The target is a bacterial macro domain-containing protein.

Target sequence: MLERIEVTAGDLLAAPVDAIVNAANERLHHGGGLARAIASAAGPELVRESREIGFVPTGQAVATTAGRLPQRYVLHTPGPLWRGGGEGEPELLADCHRSVVALAAQLGARSLALPAISTGIFGYPVGLAAEVAVPATAEALARHPEVERVRFCLREAEAHQAFARALSAARGQTP

Starting minibinder: MSLFEKLLYFFARFLKSEEALEEFGKFLAENPIIREEGKEFEEALKKAKTPYERIRVFAKYGARAYEKVREAER

Folding the sequences together gives this model.
């Protein structure tokens, strides 16, 4: 399953995958950062479908149309707001990765692309986030063999390096 | 389990089986706070023909149920 994970510097919105993941908030208000970029590129149908749902608990995921984006779906998952690590944030971040992989499998999406969830304005330290995200994704992929490929599309060098190190470390520890 | 914990359980589980959707419907119907959502969920689910449509029905009514439980708790 670790062989199904890759880390790239590519553009998430252009990723050649069946579904991309939006680092959403719980209200699905796509007003800033990545969420705004996704909503602007996808167009009004994604926004309408987001409003019809209205709410997603942190750690869970829901799907909308990708609209004008090249993928089939956008999977929206609200990650934890970082409050120092003592309020269950690592477990909630792991849940985000489990949820989007499971949802991709349910939808028949065989490939998925993710950002570094919670590391923007939600404040999760990127190194710590990578140490949660990569193992949680590997665990979820083990349960969903129909999801053939996951890529982390990370433009910023710090995020790319952190996720690449986490992937390398996980591969060094795989029995 | 609290109503809150049960709702989160259904969010995580419905993705795996049609049984989870039926269990979710029963859960809504058995709880007065969210019983109306249960009636609407069952009607909407009958019209949902594809996996995508069923996922969206669950998401809509899961969200509405969550909000109602949240309001009732404070």
């Amino acid at each position: 399953m670790l062989e199904r994970i890759e880390v790239t510097a590519g553009d998430l919105l252009a990723a050649p995958v069946d579904a991309i993941v939006n680092a959403a908030n719980e209200r699905l208000h796509h007003g800033g950062g990545l969420a705004r970029a996704i909503a602007s590129a996808a167009g009004p149908e994604l926004v309408r479908e987001s409003r019809e749902i209205g709410f997603v608990p942190t750690g869970q995921a829901v799907a909308t149309t990708a609209g004008r984006l090249p993928q089939r779906y956008v999977l929206h998952t609200p990650g934890p707001l970082w409050r120092g690590g003592g309020e269950g944030e690592p477990e909630l971040l792991a849940d985000c990765h489990r949820s989007v992989v499971a949802l991709a499998a349910q939808l028949g999406a065989r490939s998925l692309a993710l950002p570094a969830i919670s590391t923007g304005i939600f404040g999760y330290p990127v190194g710590l986030a990578a140490e949660v995200a990569v193992p949680a994704t590997a665990e979820a992929l083990a349960r969903h063999p129909e999801v053939e490929r996951v890529r982390f599309c990370l433009r910023e060098a710090e995020a790319h390096q952190a996720f690449a190190r986490a992937l390398s470390a996980a591969r060094g520890q795989t029995p | 389990m609290s109503l809150f914990e049960k709702l989160l359980y259904f969010f995580a589980r419905f993705l795996k089986s049609e049984e989870a959707l039926e269990e979710f419907g029963k859960f809504l119907a058995e709880n007065p706070i969210i019983r109306e959502e249960g009636k609407e969920f069952e009607e909407a689910l009958k019209k949902a023909k594809t996996p995508y449509e069923r996922i969206r029905v669950f998401a809509k009514y899961g969200a509405r149920a969550y909000e109602k439980v949240r309001e009732a708790e404070r």

All structures and binding changes described here come from computational predictions, and none has been measured.

## Round 1: Tyr52Lys

The Tyr52Lys variant is expected to bind far more weakly than the parent sequence. Tyr52, on the binder's fourth helix, rests against the target's Ala63, Thr64, Tyr73 and Leu107 and hydrogen-bonds to Glu49 and the Thr65 backbone. With lysine, no reliable complex is found. A flexible, charged chain probably cannot replace a ring that both fills this site and positions a hydroxyl. Tyr52 stays.

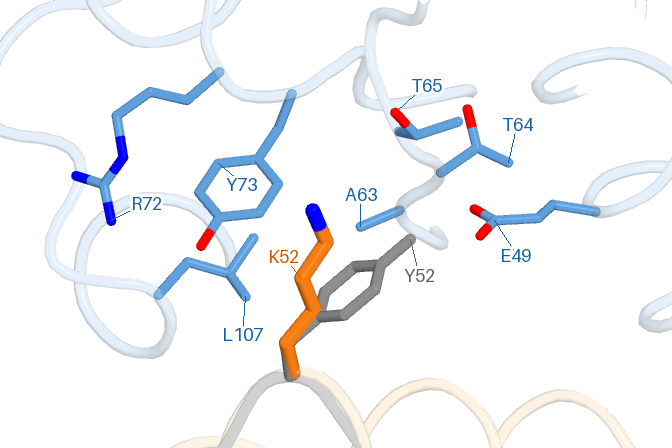
Tyr52Lys laid onto the parent's pose near the target's Glu49, Thr65 and Tyr73, with the old side chain gray, the new one orange and target residues blue. Dashes in these pictures mark polar contacts in a single prediction; some don't hold up in repeat predictions, and the text doesn't count them.

## Round 2: Phe10Tyr/Glu40Lys/Gly62Tyr

After Phe10Tyr/Glu40Lys/Gly62Tyr, the binder is predicted to bind tighter. Positions 10 and 40, on the first and third helices, make no lasting target contact before or after. On the fourth helix, Tyr62 reaches the target's loop residues Phe55 and Pro57, which glycine did not. The binder's Leu8, Phe11 and Leu15 also gain contacts. The new ring is a plausible contributor, though this round cannot separate the three substitutions. All three enter the parent sequence.

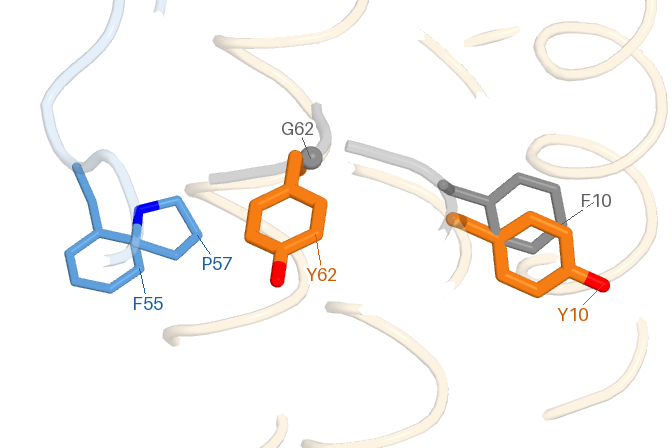
Gly62Tyr and Phe10Tyr, shown with the target's Phe55 and Pro57.

## Round 3: Ile55Gln

Set against the parent sequence, the Ile55Gln variant is predicted to bind much tighter. On the fourth helix, Ile55 leans on the target's Leu103 and Leu107. Glutamine instead lies against the target's Ala63 and hydrogen-bonds to its backbone, while the binder's Phe14 picks up the target's Gln106. The amide probably satisfies a polar group on this strand that a hydrocarbon side chain can only cover. Gln55 is carried forward.

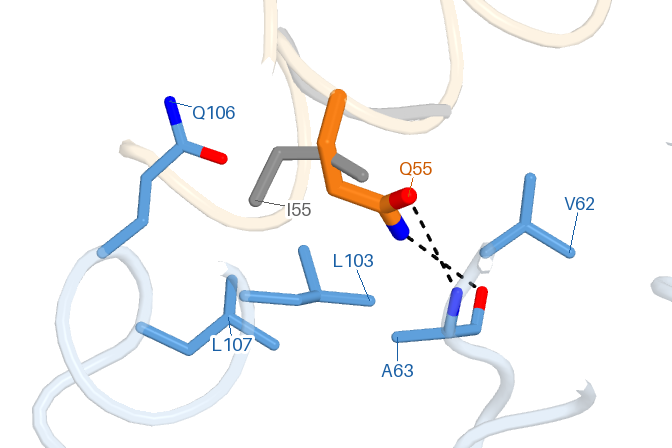
Ile55Gln beside the target's Ala63, Leu103 and Leu107.

## Round 4: Ala59Lys

The modelled interaction of the Ala59Lys variant loses a great deal of strength against the parent sequence. Ala59, one helical turn beyond Gln55, sits against the target's Ile53 and Val62. The lysine variant has no dependable bound arrangement, which suggests that this close, nonpolar spot cannot take a long, charged side chain. Alanine is retained.

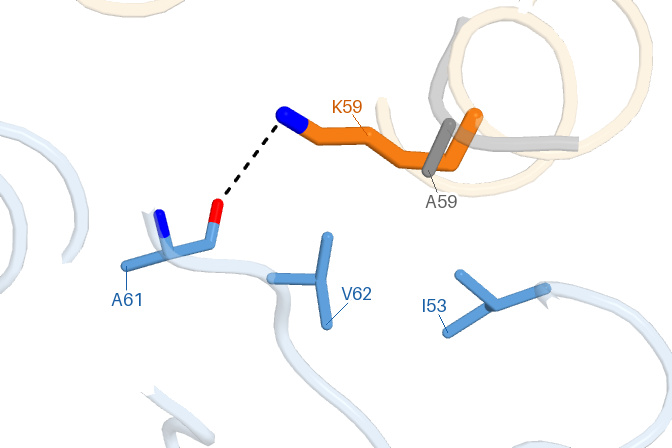
Ala59Lys with the target's Ile53, Ala61 and Val62.

## Round 5: Pro51Val

Predicted binding under Pro51Val is impaired. Pro51, early in the fourth helix, only grazes the target's Gln106 and Leu107. Valine contacts Gln106, as does the binder's Leu15, which adds a backbone hydrogen bond. However, the binder's Phe11, Phe14 and Leu15 lose the target's Ala61, Gln106 and Ser99, respectively. The first helix seems to settle less favorably, and Pro51 is kept.

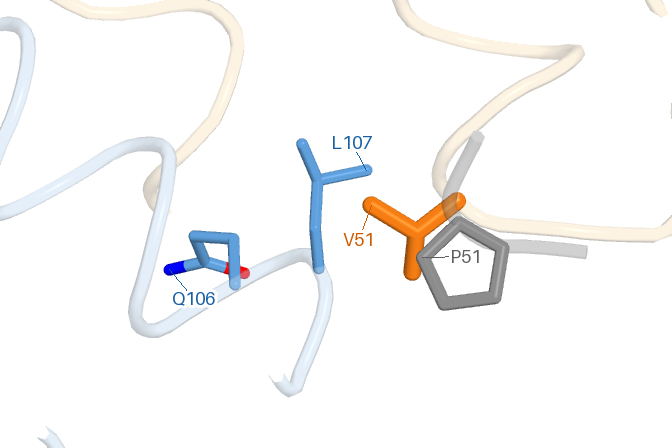
Pro51Val next to the target's Gln106 and Leu107.

## Round 6: Ala63Ile

The Ala63Ile variant is expected to bind far more weakly than the parent sequence. Either residue at this fourth-helix position touches the target's Phe55. With isoleucine, though, the binder's Tyr66 loses that ring, Ala59 loses the target's Val62, and Phe11 loses the target's Ala61. The branched side chain may act as a wedge, holding its neighbors off the surface. The binder keeps Ala63.

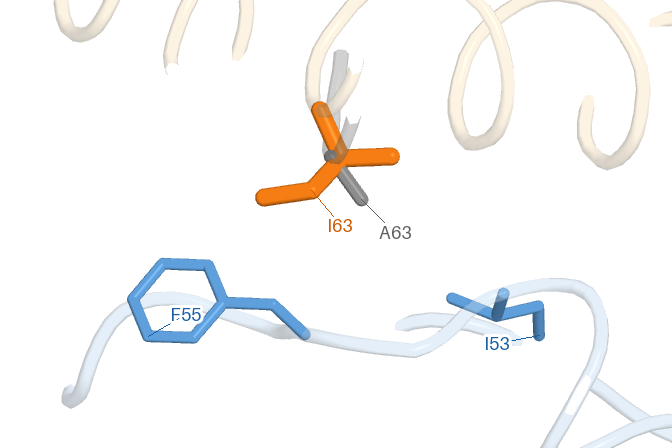
Ala63Ile in the binder, facing the target's Ile53 and Phe55.

## Round 7: Tyr52Leu

After Tyr52Leu, the binder is predicted to bind much more loosely. Leucine preserves contact with the target's Ala63, Tyr73 and Leu107, but gives up Thr64 and the hydrogen bonds to Glu49 and the Thr65 backbone. New contacts from the binder's Pro51 and Gln55 do not compensate. Together with the lysine result, this suggests that the site needs tyrosine's shape and polar tip as well as its hydrophobicity. The parent sequence is unchanged.

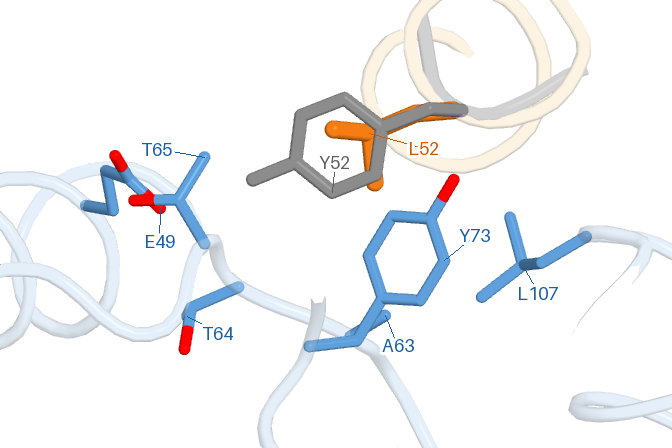
Tyr52Leu among the target's Glu49, Ala63, Thr64, Thr65, Tyr73 and Leu107.

## Round 8: Phe14Tyr/Arg56Gly/Ala59Ile

Compared with the parent sequence, Phe14Tyr/Arg56Gly/Ala59Ile is computed to bind far more weakly. No convincing complex emerges. In the parent, Phe14 meets the target's Gln106, and Arg56 lies along Ile53 while forming salt bridges with Glu49 and Glu52. Glycine removes those charge pairs and tends to destabilize helices, while isoleucine may crowd the space Ala59 occupies. The loss cannot be assigned to any one substitution, and none is kept.

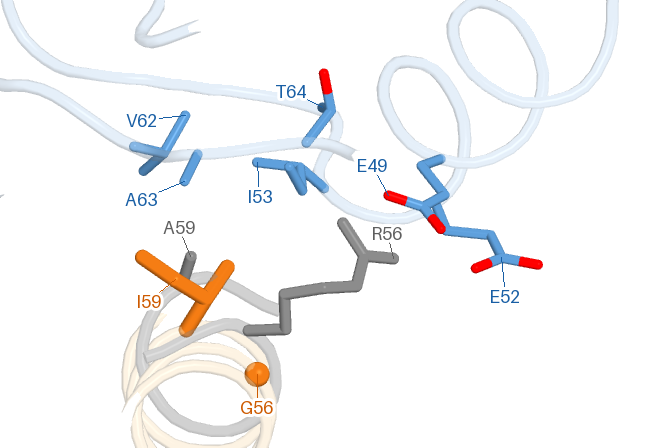
Arg56Gly and Ala59Ile opposite the target's Glu49, Glu52, Ile53 and Val62.

## Round 9: Phe14Leu/Tyr52Val/Gln55Met

The interaction made by the Phe14Leu/Tyr52Val/Gln55Met variant is predicted to lose much of its strength. Its position on the target is uncertain, so no new contacts can be described. Valine lacks Tyr52's reach and hydroxyl, methionine lacks the amide that Gln55 offers the target's Ala63 backbone, and leucine removes the ring beside the target's Gln106. Any of these could matter, and all are dropped.

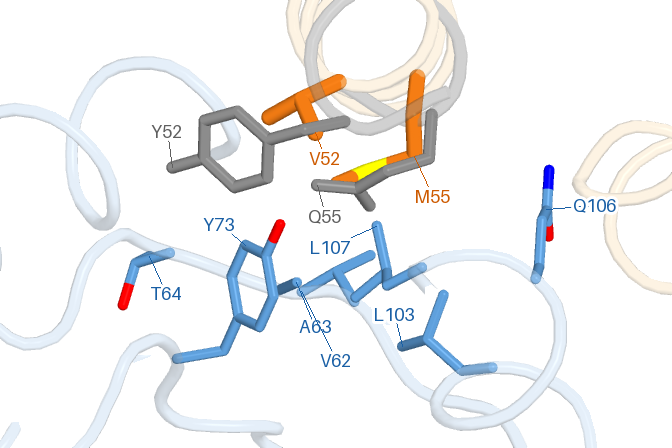
Tyr52Val and Gln55Met near the target's Ala63, Tyr73, Leu103 and Leu107.

## Round 10: Gln55Phe

Under Gln55Phe, modelled binding is severely impaired. The new ring touches the target's Val62, Ala63 and Leu103 but cannot make glutamine's backbone hydrogen bond. The binder's Leu8 and Phe11 also let go of the target's Pro57, and Tyr62 loses the target's Phe55. As with isoleucine here, nonpolar contact appears a poor exchange for that bond, and the ring's bulk may shift the binder. Gln55 remains.

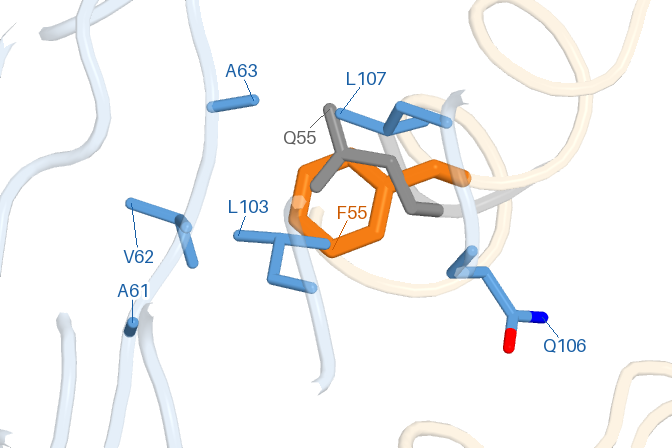
Gln55Phe against the target's Val62, Ala63 and Leu103.

## Round 11: Glu67Leu

The Glu67Leu variant is expected to show stronger binding than the parent sequence. Glu67, late in the fourth helix, pairs with the target's Arg27 in the starting design but by now only brushes it. Leucine settles on the target's Phe55, plausibly a better use of this position than a marginal charge pair. The binder's Tyr62 gains a hydrogen bond to the target's Gln60 and Leu15 reaches the target's Ala102, although Leu8 and Phe11 lose the target's Pro57. Leu67 joins the parent sequence.

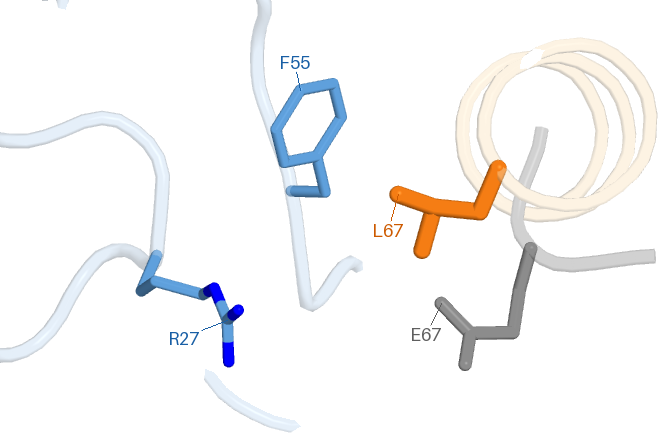
Glu67Leu with the target's Arg27 and Phe55.

## Round 12: Tyr62Phe

After Tyr62Phe, the binder is predicted to bind more loosely. Phenylalanine still covers the target's Pro57 but loses both the contact and the hydrogen bond with Gln60. The binder's Tyr66 and Arg70 also slip off the target's Pro57 and Phe55, respectively. Since only a hydroxyl is removed, that group probably helps secure the binder along this loop. Tyr62 is retained.

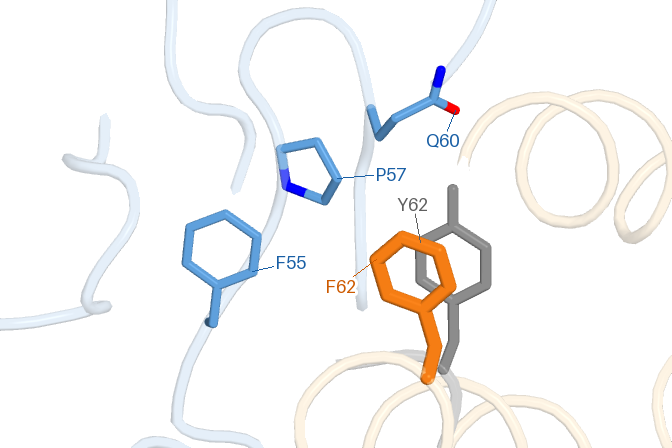
Tyr62Phe by the target's Phe55, Pro57 and Gln60.

## Round 13: Phe14Leu

Relative to the parent sequence, the Phe14Leu variant is expected to bind far more weakly. Phe14 lies against the target's Gln106 and hydrogen-bonds to it through its own backbone. Leucine holds no lasting contact, and the neighboring Leu15 loses the target's Ser99, Ala102 and Leu103. The phenyl ring seems to seat this end of the first helix against the target's helix, so even its backbone bond depends on the side chain. Phe14 stays.

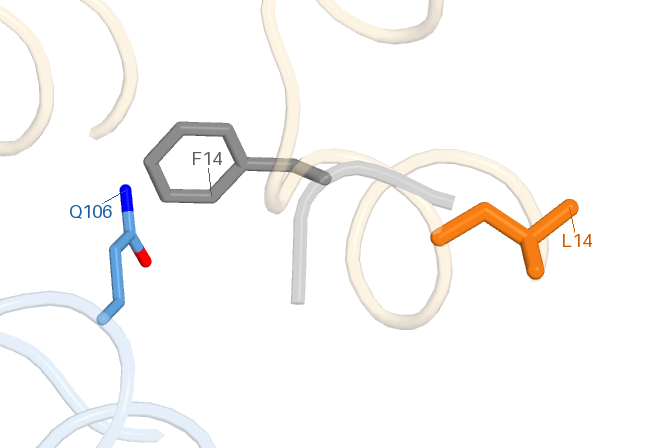
Phe14Leu beside the target's Gln106.

## Round 14: Arg56Phe/Lys60Asp/Leu67Tyr

The computed interaction of the Arg56Phe/Lys60Asp/Leu67Tyr variant is much weaker than the parent's. Phe56 touches the target's Glu49, Glu52 and Ile53 but forfeits both salt bridges and a hydrogen bond to the Glu49 backbone. Asp60 puts a negative charge near Glu52, which lysine only skimmed. Tyr67 keeps contact with the target's Phe55, while the binder's Phe14 and Tyr62 lose their hydrogen bonds. A charge mismatch with the acidic helix is a reasonable explanation, though no substitution is isolated. None is adopted.

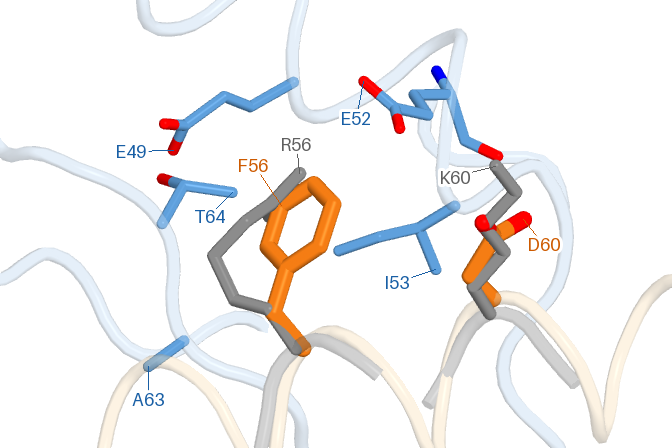
Arg56Phe and Lys60Asp facing the target's Glu49, Glu52 and Ile53.

## Round 15: Tyr62Ala

Binding under Tyr62Ala is predicted to be impaired. Alanine reaches neither the target's Pro57 nor Gln60. The binder's Leu8 and Phe11 regain Pro57, but Gln55 loses the target's Leu103 and Arg70 loses the target's Phe55. Alanine and phenylalanine both fall short, consistent with tyrosine's hydroxyl mattering here and the ring placing it. The parent sequence stands.

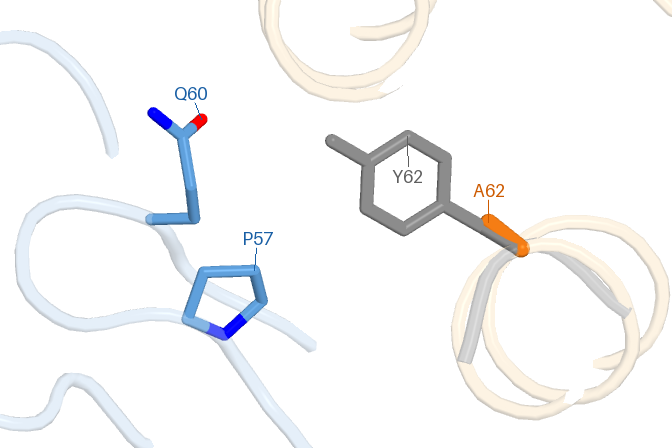
Tyr62Ala with the target's Pro57 and Gln60.

## What the predictions favor

The best design is the round 11 variant, carrying Phe10Tyr/Glu40Lys/Ile55Gln/Gly62Tyr/Glu67Leu. Its interface is modelled with confidence, and it is predicted to bind far better than the starting design.

Final sequence: MSLFEKLLYYFARFLKSEEALEEFGKFLAENPIIREEGKKFEEALKKAKTPYERQRVFAKYYARAYLKVREAER

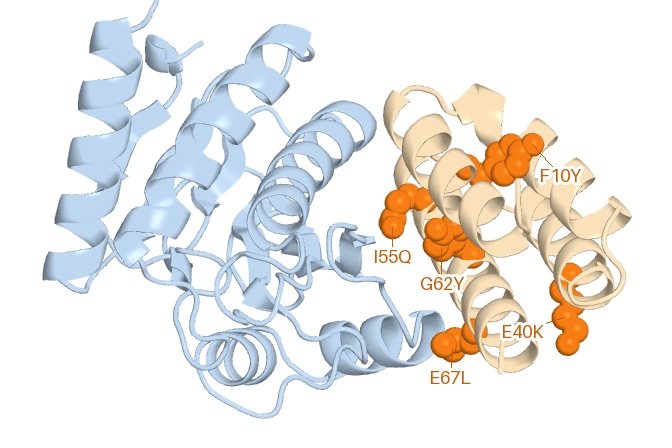
The whole final complex, with the target pale blue, the binder pale orange and side chains that differ from the start as orange spheres.

The binder's fourth helix carries most of the interface, and the predictions favor side chains there that combine packing with hydrogen bonding. Tyr52 reaches the target's Glu49 and Thr65 backbone, Gln55 its Ala63 backbone, and Tyr62 its Gln60. Arg56 complements the target's Glu49 and Glu52, although it is never changed alone.

Small residues are favored at binder positions 59 and 63, where the helix runs close to the target's Ile53, Val62 and Phe55. Nonpolar leucine suits position 67, joining Tyr66 around the target's Phe55. On the first helix, Phe14 supplies a ring against the target's Gln106 and appears to support Leu15, while Pro51 on the fourth helix is preferred over valine.

The predictions argue against replacing the hydrogen-bonding side chains with purely hydrophobic ones, enlarging either alanine, or trading Phe14 for leucine. More tentatively, they discourage removing positive charge or adding negative charge opposite the target's Glu49 and Glu52.